Student: The target is a PIN family toxin from a Mobiluncus mulieris toxin-antitoxin system: MFSAVLDTSVLYPSLLRDVLLELAWEKVYRPVWSDRILQELDAVIRRRHSHQTDMDVDSYITRLISRMNKAFPDALTADVRELELDLPDPKDVHVVACAEAGHAEAIITRNLKDFPPAALPQDIRAIPPDAFLLDSLDMNPQLFAQALGAIASRSGRHGLPISAFNDLVVHLDRKWCPGLRLTLSEHGF

The starting design is a 93-residue minibinder: SKLKELIKLAYKIIDIFGKILEIMISKGFELDEDDRFRLRLAYWDLEEAMNGEDDDEELSEEERIKKVEEALEELQKAQIKIIKKFLKEEAKK

Here is the predicted structure of the unmutated complex.
Amino acid sequence: MFSAVLDTSVLYPSLLRDVLLELAWEKVYRPVWSDRILQELDAVIRRRHSHQTDMDVDSYITRLISRMNKAFPDALTADVRELELDLPDPKDVHVVACAEAGHAEAIITRNLKDFPPAALPQDIRAIPPDAFLLDSLDMNPQLFAQALGAIASRSGRHGLPISAFNDLVVHLDRKWCPGLRLTLSEHGF
Amino acid sequence: SKLKELIKLAYKIIDIFGKILEIMISKGFELDEDDRFRLRLAYWDLEEAMNGEDDDEELSEEERIKKVEEALEELQKAQIKIIKKFLKEEAKK
Repeated sequence: MFSAVLDTSVLYPSLLRDVLLELAWEKVYRPVWSDRILQELDAVIRRRHSHQTDMDVDSYITRLISRMNKAFPDALTADVRELELDLPDPKDVHVVACAEAGHAEAIITRNLKDFPPAALPQDIRAIPPDAFLLDSLDMNPQLFAQALGAIASRSGRHGLPISAFNDLVVHLDRKWCPGLRLTLSEHGF
Repeated sequence: SKLKELIKLAYKIIDIFGKILEIMISKGFELDEDDRFRLRLAYWDLEEAMNGEDDDEELSEEERIKKVEEALEELQKAQIKIIKKFLKEEAKK
């Protein structure tokens, strides 16, 4: 099974996170993360949600992390050792170290420029989330559609209309994964 | 902070419209598919802006405020269009 590290940049946006984790739940790939990645997620949620007025941020983060680790017990990588890499930002070395320790083939990241191919170990590559989603769709079109359907069916909220499958596809296509609508159509969805 | 107060206002606007929509539906109003679709997308945009999820890089508070204001304006346009449709239907009765 293809194994990929999910870095903080793809875990923080809630809808993108839901798509990536739903695909993992459907066994499209094995997600990989570390305590350091989860600590970075905690920090960015606290920082960007500091202006929220109607949520308990501590409780939200605790429940999110607990659900992630409970749903994917093999994702959390132990014994991540330090690597000596010349990355543009030394603070990103731990993400590559997570990929090594977790035996991941890829790092899924929105910050591709921080992981230049020349600086990565030979068997690890950085992939932007839109490319990863489109590849996953081409490889497993039925499972991909099932994942989106599950997300759409649970997106209803007080005061909001219930989501349809096409609403999610259009939103993802324009905000997170250009090409999604066309590629789904090519597979008969 | 200004961003915090803007987010409070956005949630109030969402809640109030939800209650107005329930009343309109109880009076026989049917929310057409295009209006439902526009509302749904506008809410995702607003939610992502309020949580700072749109951009890879950290934005200044001023930049965050601008994104939330733009998303809220689009939501309100969708809401107002729906309310105007309801009022036109009521006037025919």

How does it sit?

Tutor: Nothing here is made or measured; all structures and outcomes are predictions. The binder's first helix rests against target residues His51 to Asp54. Its second lies along the target's Leu160 to Trp176 stretch. The following loop reaches target Tyr12 to Ser14, Arg47, Arg48 and Arg110, and the third helix also meets target Arg48.

Student: What does Trp44→Leu do in the binder's second helix?

Tutor: Trp44 lies against target Asp167, Leu168 and His171. Computed binding goes down sharply, and no reliable pose emerges. Leucine is probably too small to cover the same surface as the broad indole ring.

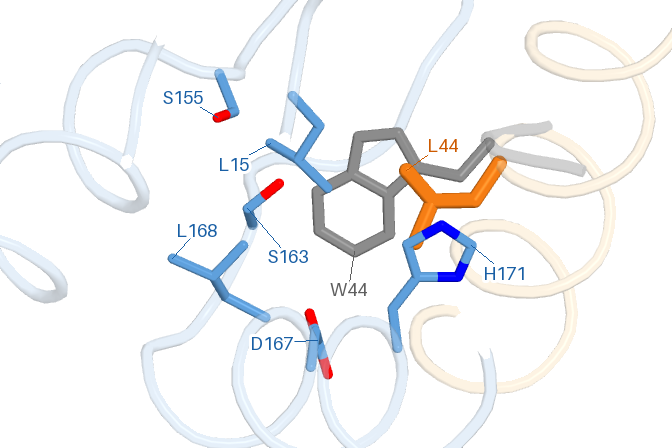
Trp44→Leu is overlaid on the earlier pose near target Asp167, Leu168 and His171, with the old side chain gray, the new orange and target residues blue. Here and below, any dashes link polar atoms that lie close in one sampled model; only those that persist from model to model count as bonds in the text.

Student: And Glu53→Trp, in the loop?

Tutor: Glu53 touches target Tyr12, Pro13 and Ser14, hydrogen-bonding to the serine's backbone and side chain. The mutation is predicted to be very damaging, leaving the binder's placement uncertain. A bulky ring may fit poorly, and it cannot accept those bonds.

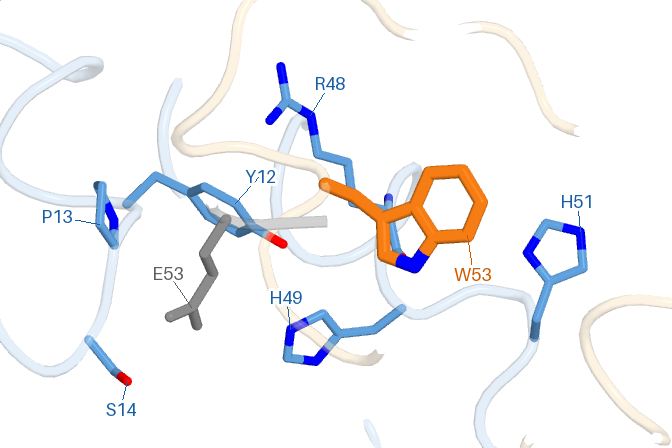
Glu53→Trp is overlaid on the earlier pose near target Tyr12, Pro13 and Ser14.

Student: What about Lys4→Gln, in the first helix?

Tutor: Lys4 rests on target His51 and Thr53. Glutamine is predicted to diminish binding greatly. It holds no steady contact, the binder shifts, and its Ile7, Lys8 and Tyr11 lose interactions too. Lysine's length or charge may help seat this helix.

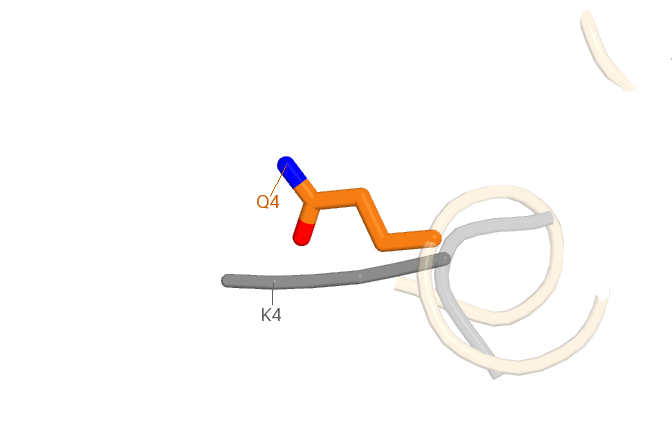
Lys4→Gln is shown with the old binder laid onto the new pose.

Student: How does Lys4→Arg + Arg40→Glu fare?

Tutor: Lys4 touches target His51 and Thr53, while Arg40, in the second helix, hydrogen-bonds to target Ser163 and touches Asp167. Computed binding is about unchanged, so the starting design stays. The pose differs, however: Arg4 has no steady partner, and Glu40 pairs with target Arg17, hydrogen-bonds to Tyr60 and His158, and sits near the like-charged Asp18. Similar outcomes can hide different arrangements.

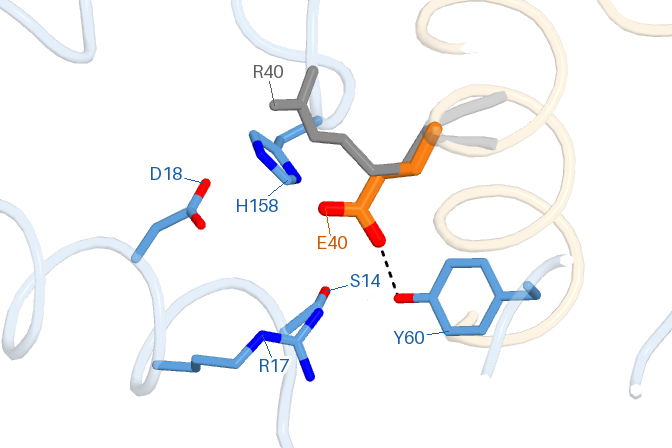
Arg40→Glu appears near target Arg17, Tyr60 and His158, with the old binder laid onto the new pose.

Student: And Ile7→Met + Tyr11→His?

Tutor: In the first helix, Ile7 touches target His51, and Tyr11 lies against target Gln52 and Asp54, hydrogen-bonding to the glutamine. Computed binding falls steeply, with no dependable pose. The helix may lose its fit, but neither mutation can be blamed alone.

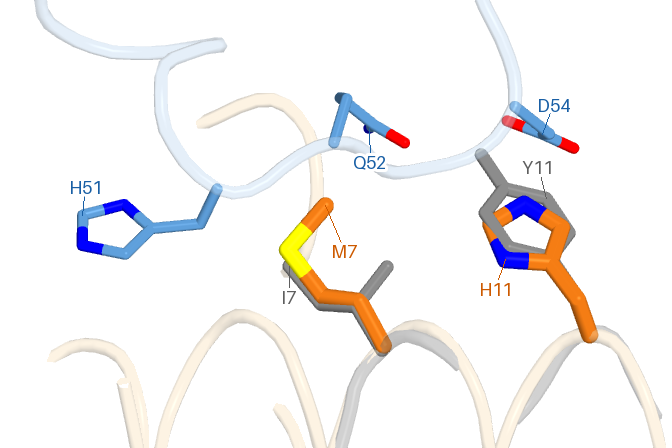
Ile7→Met + Tyr11→His is overlaid on the earlier pose near target His51, Gln52 and Asp54.

Student: What comes of Arg40→Val + Asp55→Ser?

Tutor: Arg40 meets target Ser163 and Asp167, and the loop's Asp55 bonds through its backbone to target Arg48. The pair is predicted to be advantageous, and this mutant becomes the best design so far. Val40 nestles against target Ile162 and Asp167. Ser55 keeps its backbone bond and adds another to target Tyr12, although binder Glu53 stops packing against target Ser14. Either the nonpolar contact or an adjusted loop could be responsible.

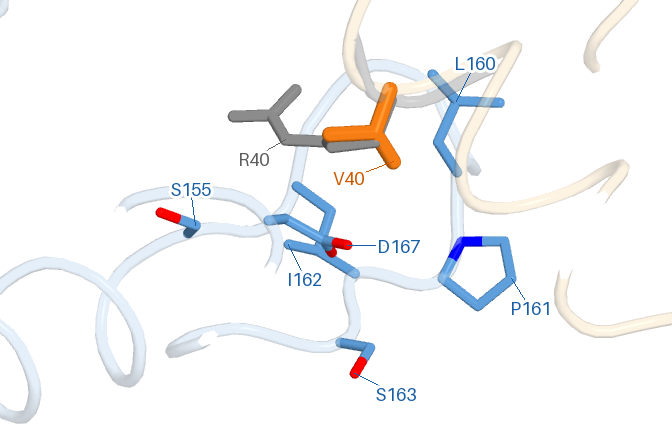
Arg40→Val is shown near target Ile162, Ser163 and Asp167.

Student: On that design, what does Lys4→Arg do alone?

Tutor: Lys4 still touches target His51 and Thr53. The swap is predicted to be tolerated, with no real gain, and is not kept. Arginine preserves both contacts and hydrogen-bonds to the backbone of target Ser50, suggesting that one long, positive side chain can replace another.

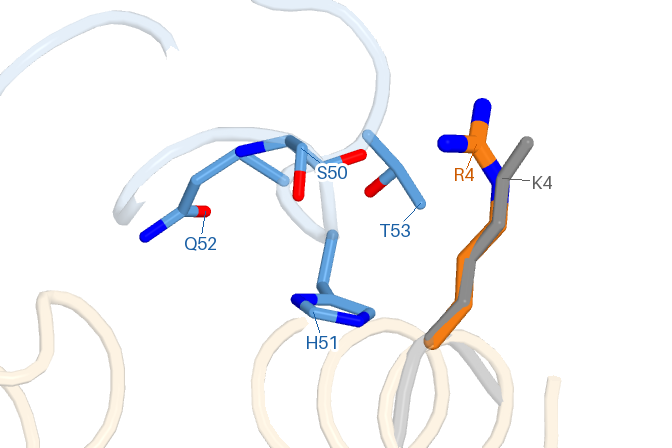
Lys4→Arg is shown near target Ser50, His51 and Thr53.

Student: What about Arg64→Trp, in the third helix?

Tutor: Arg64 hydrogen-bonds to the backbone of target Arg48. Tryptophan is predicted to boost binding and is carried forward. It lies against target Arg48 and His51. A flat ring plausibly suits those flat side chains, and removing a positive charge near an arginine may also help.

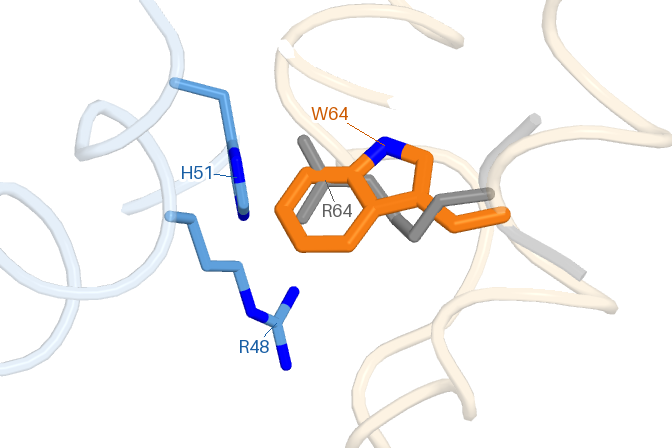
Arg64→Trp is shown beside target Arg48 and His51.

Student: And Leu31→Val?

Tutor: Leu31 sits in a loop without lasting target contact. Computed binding holds level, so leucine stays. Valine finds no partner either, which probably explains the indifference, though binder Asp54 loses its backbone bond to target Arg110.

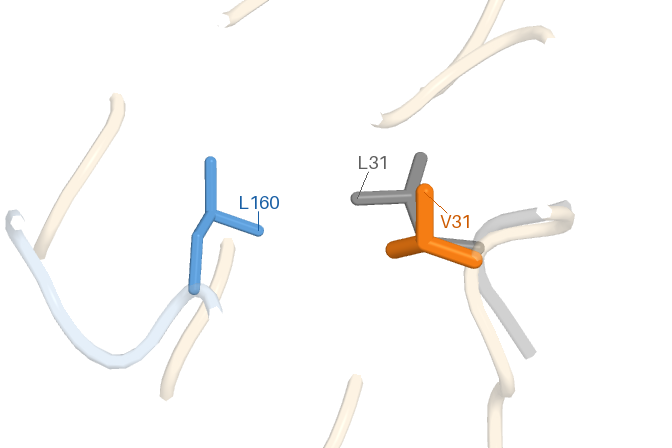
Leu31→Val is shown with target Leu160.

Student: How does Glu53→Ile + Asp56→Glu turn out?

Tutor: Glu53 touches target Tyr12 and Pro13 and bonds to Ser14. In the same loop, Asp56 bonds to target Asn111 and, through its backbone, Arg48. The pair is predicted to be severely damaging, and the mutant has no convincing pose. Isoleucine's lack of a polar group is a possible cause, but the other mutation may contribute.

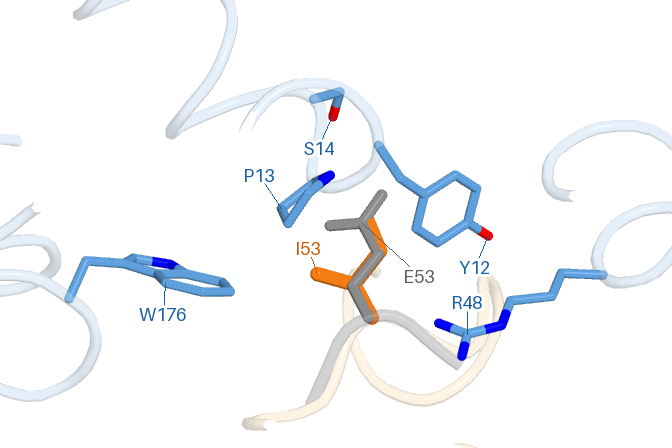
Glu53→Ile is shown near target Tyr12, Pro13 and Ser14.

Student: And Asp56→Pro?

Tutor: Asp56 has those same bonds to target Arg48 and Asn111. Computed binding goes up, making this the best design so far. Pro56 trades them for contact with target Arg110, and binder Glu53 loses its bond to the side chain of target Ser14. Proline may hold the loop in a useful shape, outweighing the lost bonds.

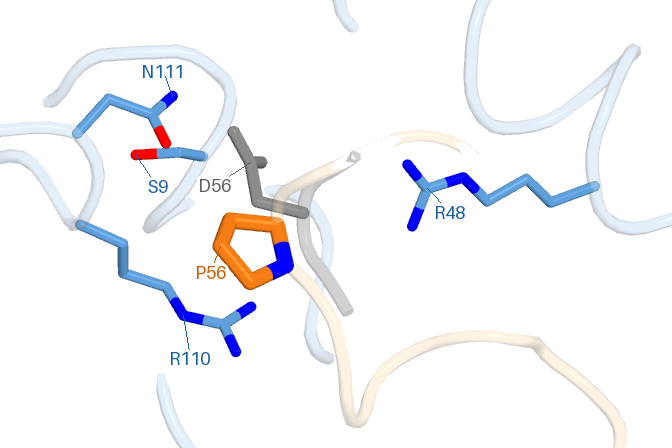
Asp56→Pro is shown near target Arg48, Arg110 and Asn111.

Student: With proline in place, what does Lys4→Arg do?

Tutor: Lys4 again rests on target His51 and Thr53. Computed binding barely moves, and lysine stays. Arginine makes the same contacts, so the two seem interchangeable.

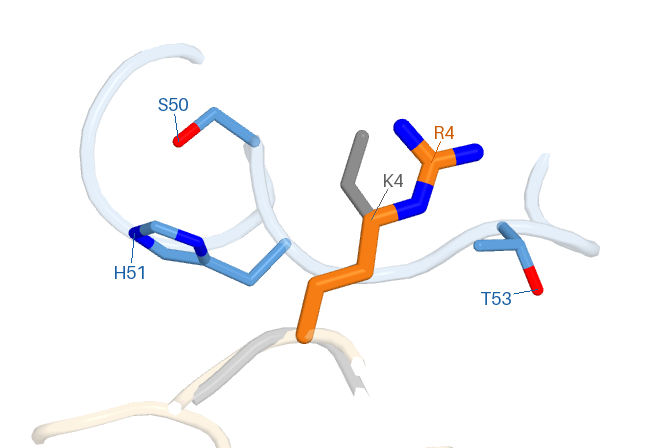
Lys4→Arg is shown beside target Ser50, His51 and Thr53.

Student: What about Tyr43→Ile + Glu53→Asn?

Tutor: Tyr43, in the second helix, touches target Leu160. Glu53 now touches target Tyr12, Pro13 and Trp176, and bonds to Arg110 and the Ser14 backbone. These mutations are predicted to diminish binding heavily. Ile43 keeps its contact, but Asn53 loses target Tyr12 and Ser14. Binder Asp45 and Glu48 also lose their salt bridges to target Lys175. Asparagine may be too short, although its effect is not isolated.

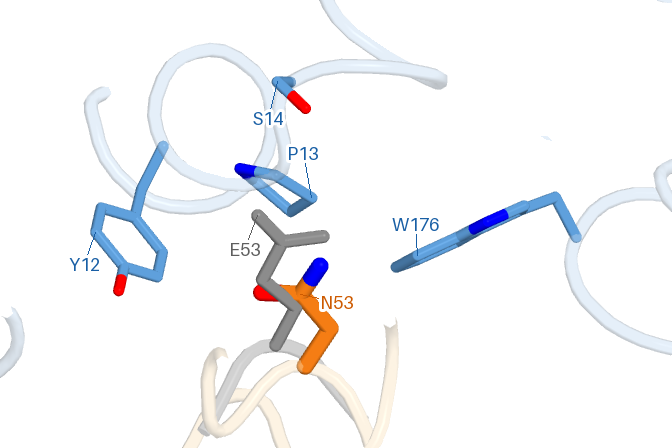
Glu53→Asn is shown near target Tyr12, Pro13, Ser14 and Trp176.

Student: And Glu47→Phe, in the second helix?

Tutor: Glu47 has no stable partner in this design. Phenylalanine is predicted to be tolerated but is not adopted. It reaches target Leu160, and binder Glu53 regains its bond to the side chain of target Ser14. The contacts don't explain why no gain follows.

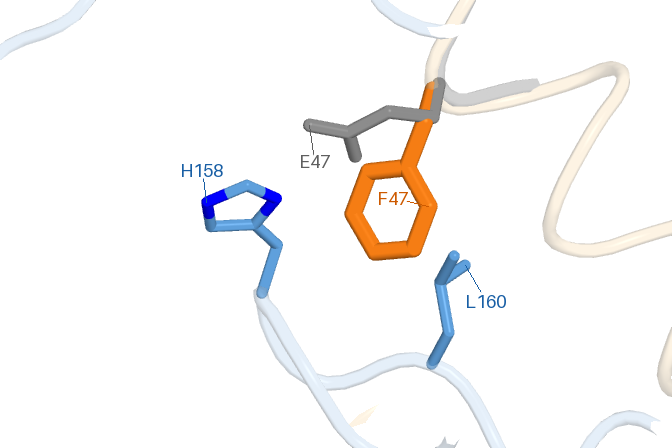
Glu47→Phe is shown near target His158 and Leu160.

Student: What happens with Glu48→Tyr + Asn51→Ser, in that same helix?

Tutor: Glu48 hydrogen-bonds to target His171 and Trp176 and forms a salt bridge with Lys175. Asn51 touches target His49 and bonds to Gln52 and Tyr12. Computed binding drops a long way. Tyr48 keeps the hydrogen bonds but not the salt bridge, while Ser51 retains only its backbone bond to target Tyr12. Lost charge, shorter reach or both could account for it.

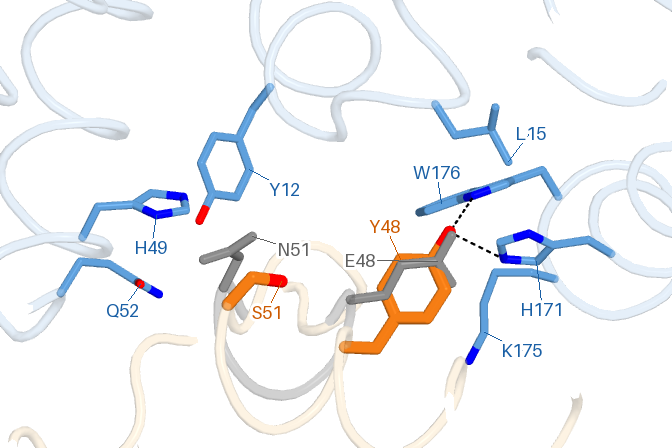
Glu48→Tyr + Asn51→Ser is shown near target Tyr12, Gln52, His171, Lys175 and Trp176.

Student: And Glu53→Met + Glu58→Tyr?

Tutor: Glu53 sits against target Tyr12, Pro13 and Trp176, bonding to Ser14 and Arg110. Further along the loop, Glu58 forms salt bridges with target Arg47 and Arg48. This mutant is predicted to be highly damaging to binding, with no trustworthy pose. Removing two negative charges near the target's arginines is a plausible cause, but their shares cannot be separated.

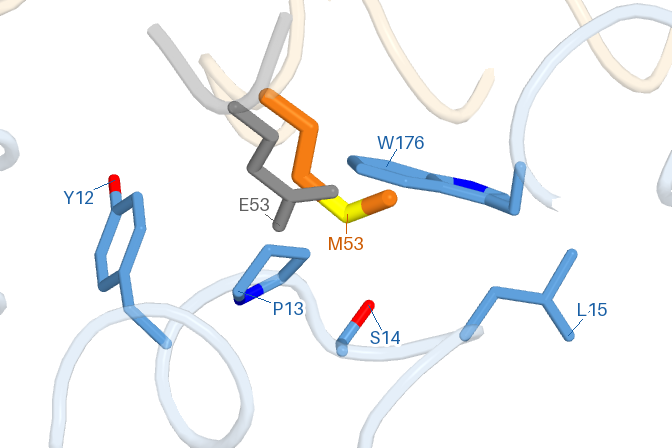
Glu53→Met is shown near target Tyr12, Pro13, Ser14 and Trp176.

Student: Which design is best overall?

Tutor: The one carrying Arg40→Val + Asp55→Ser + Asp56→Pro + Arg64→Trp, with a confidently modelled interface and computed binding far above the start: SKLKELIKLAYKIIDIFGKILEIMISKGFELDEDDRFRLVLAYWDLEEAMNGEDSPEELSEEEWIKKVEEALEELQKAQIKIIKKFLKEEAKK

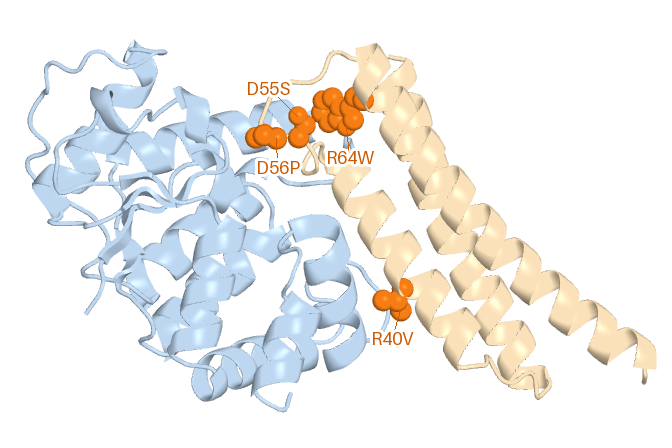
The final complex shows the target in pale blue, the binder in pale orange and the changed side chains as orange spheres.

Student: So what does this target want from a binder?

Tutor: The predictions favor large aromatic rings at two binder positions: Trp44 against target Leu15, Asp167, Leu168 and His171, and Trp64 against target Arg48 and His51. They also favor a long, positive side chain at position 4 and proline at 56. Compact Val40 and Ser55 are supported only as a pair.

Acidic side chains complement the target's positive ones, with binder Asp45, Glu48 and Asp54 around target Lys175, and binder Glu58 at target Arg47 and Arg48. Glu53 looks worth keeping, since every mutant replacing it has much lower computed binding, though only tryptophan is tried alone. The case for binder Ile7, Tyr11, Tyr43, Glu48, Asn51 and Glu58 rests on paired mutations and is less certain.

The predictions argue against leucine at 44, glutamine at 4 and a bulky ring at 53, and they show that an added contact, as at 47, need not raise computed binding.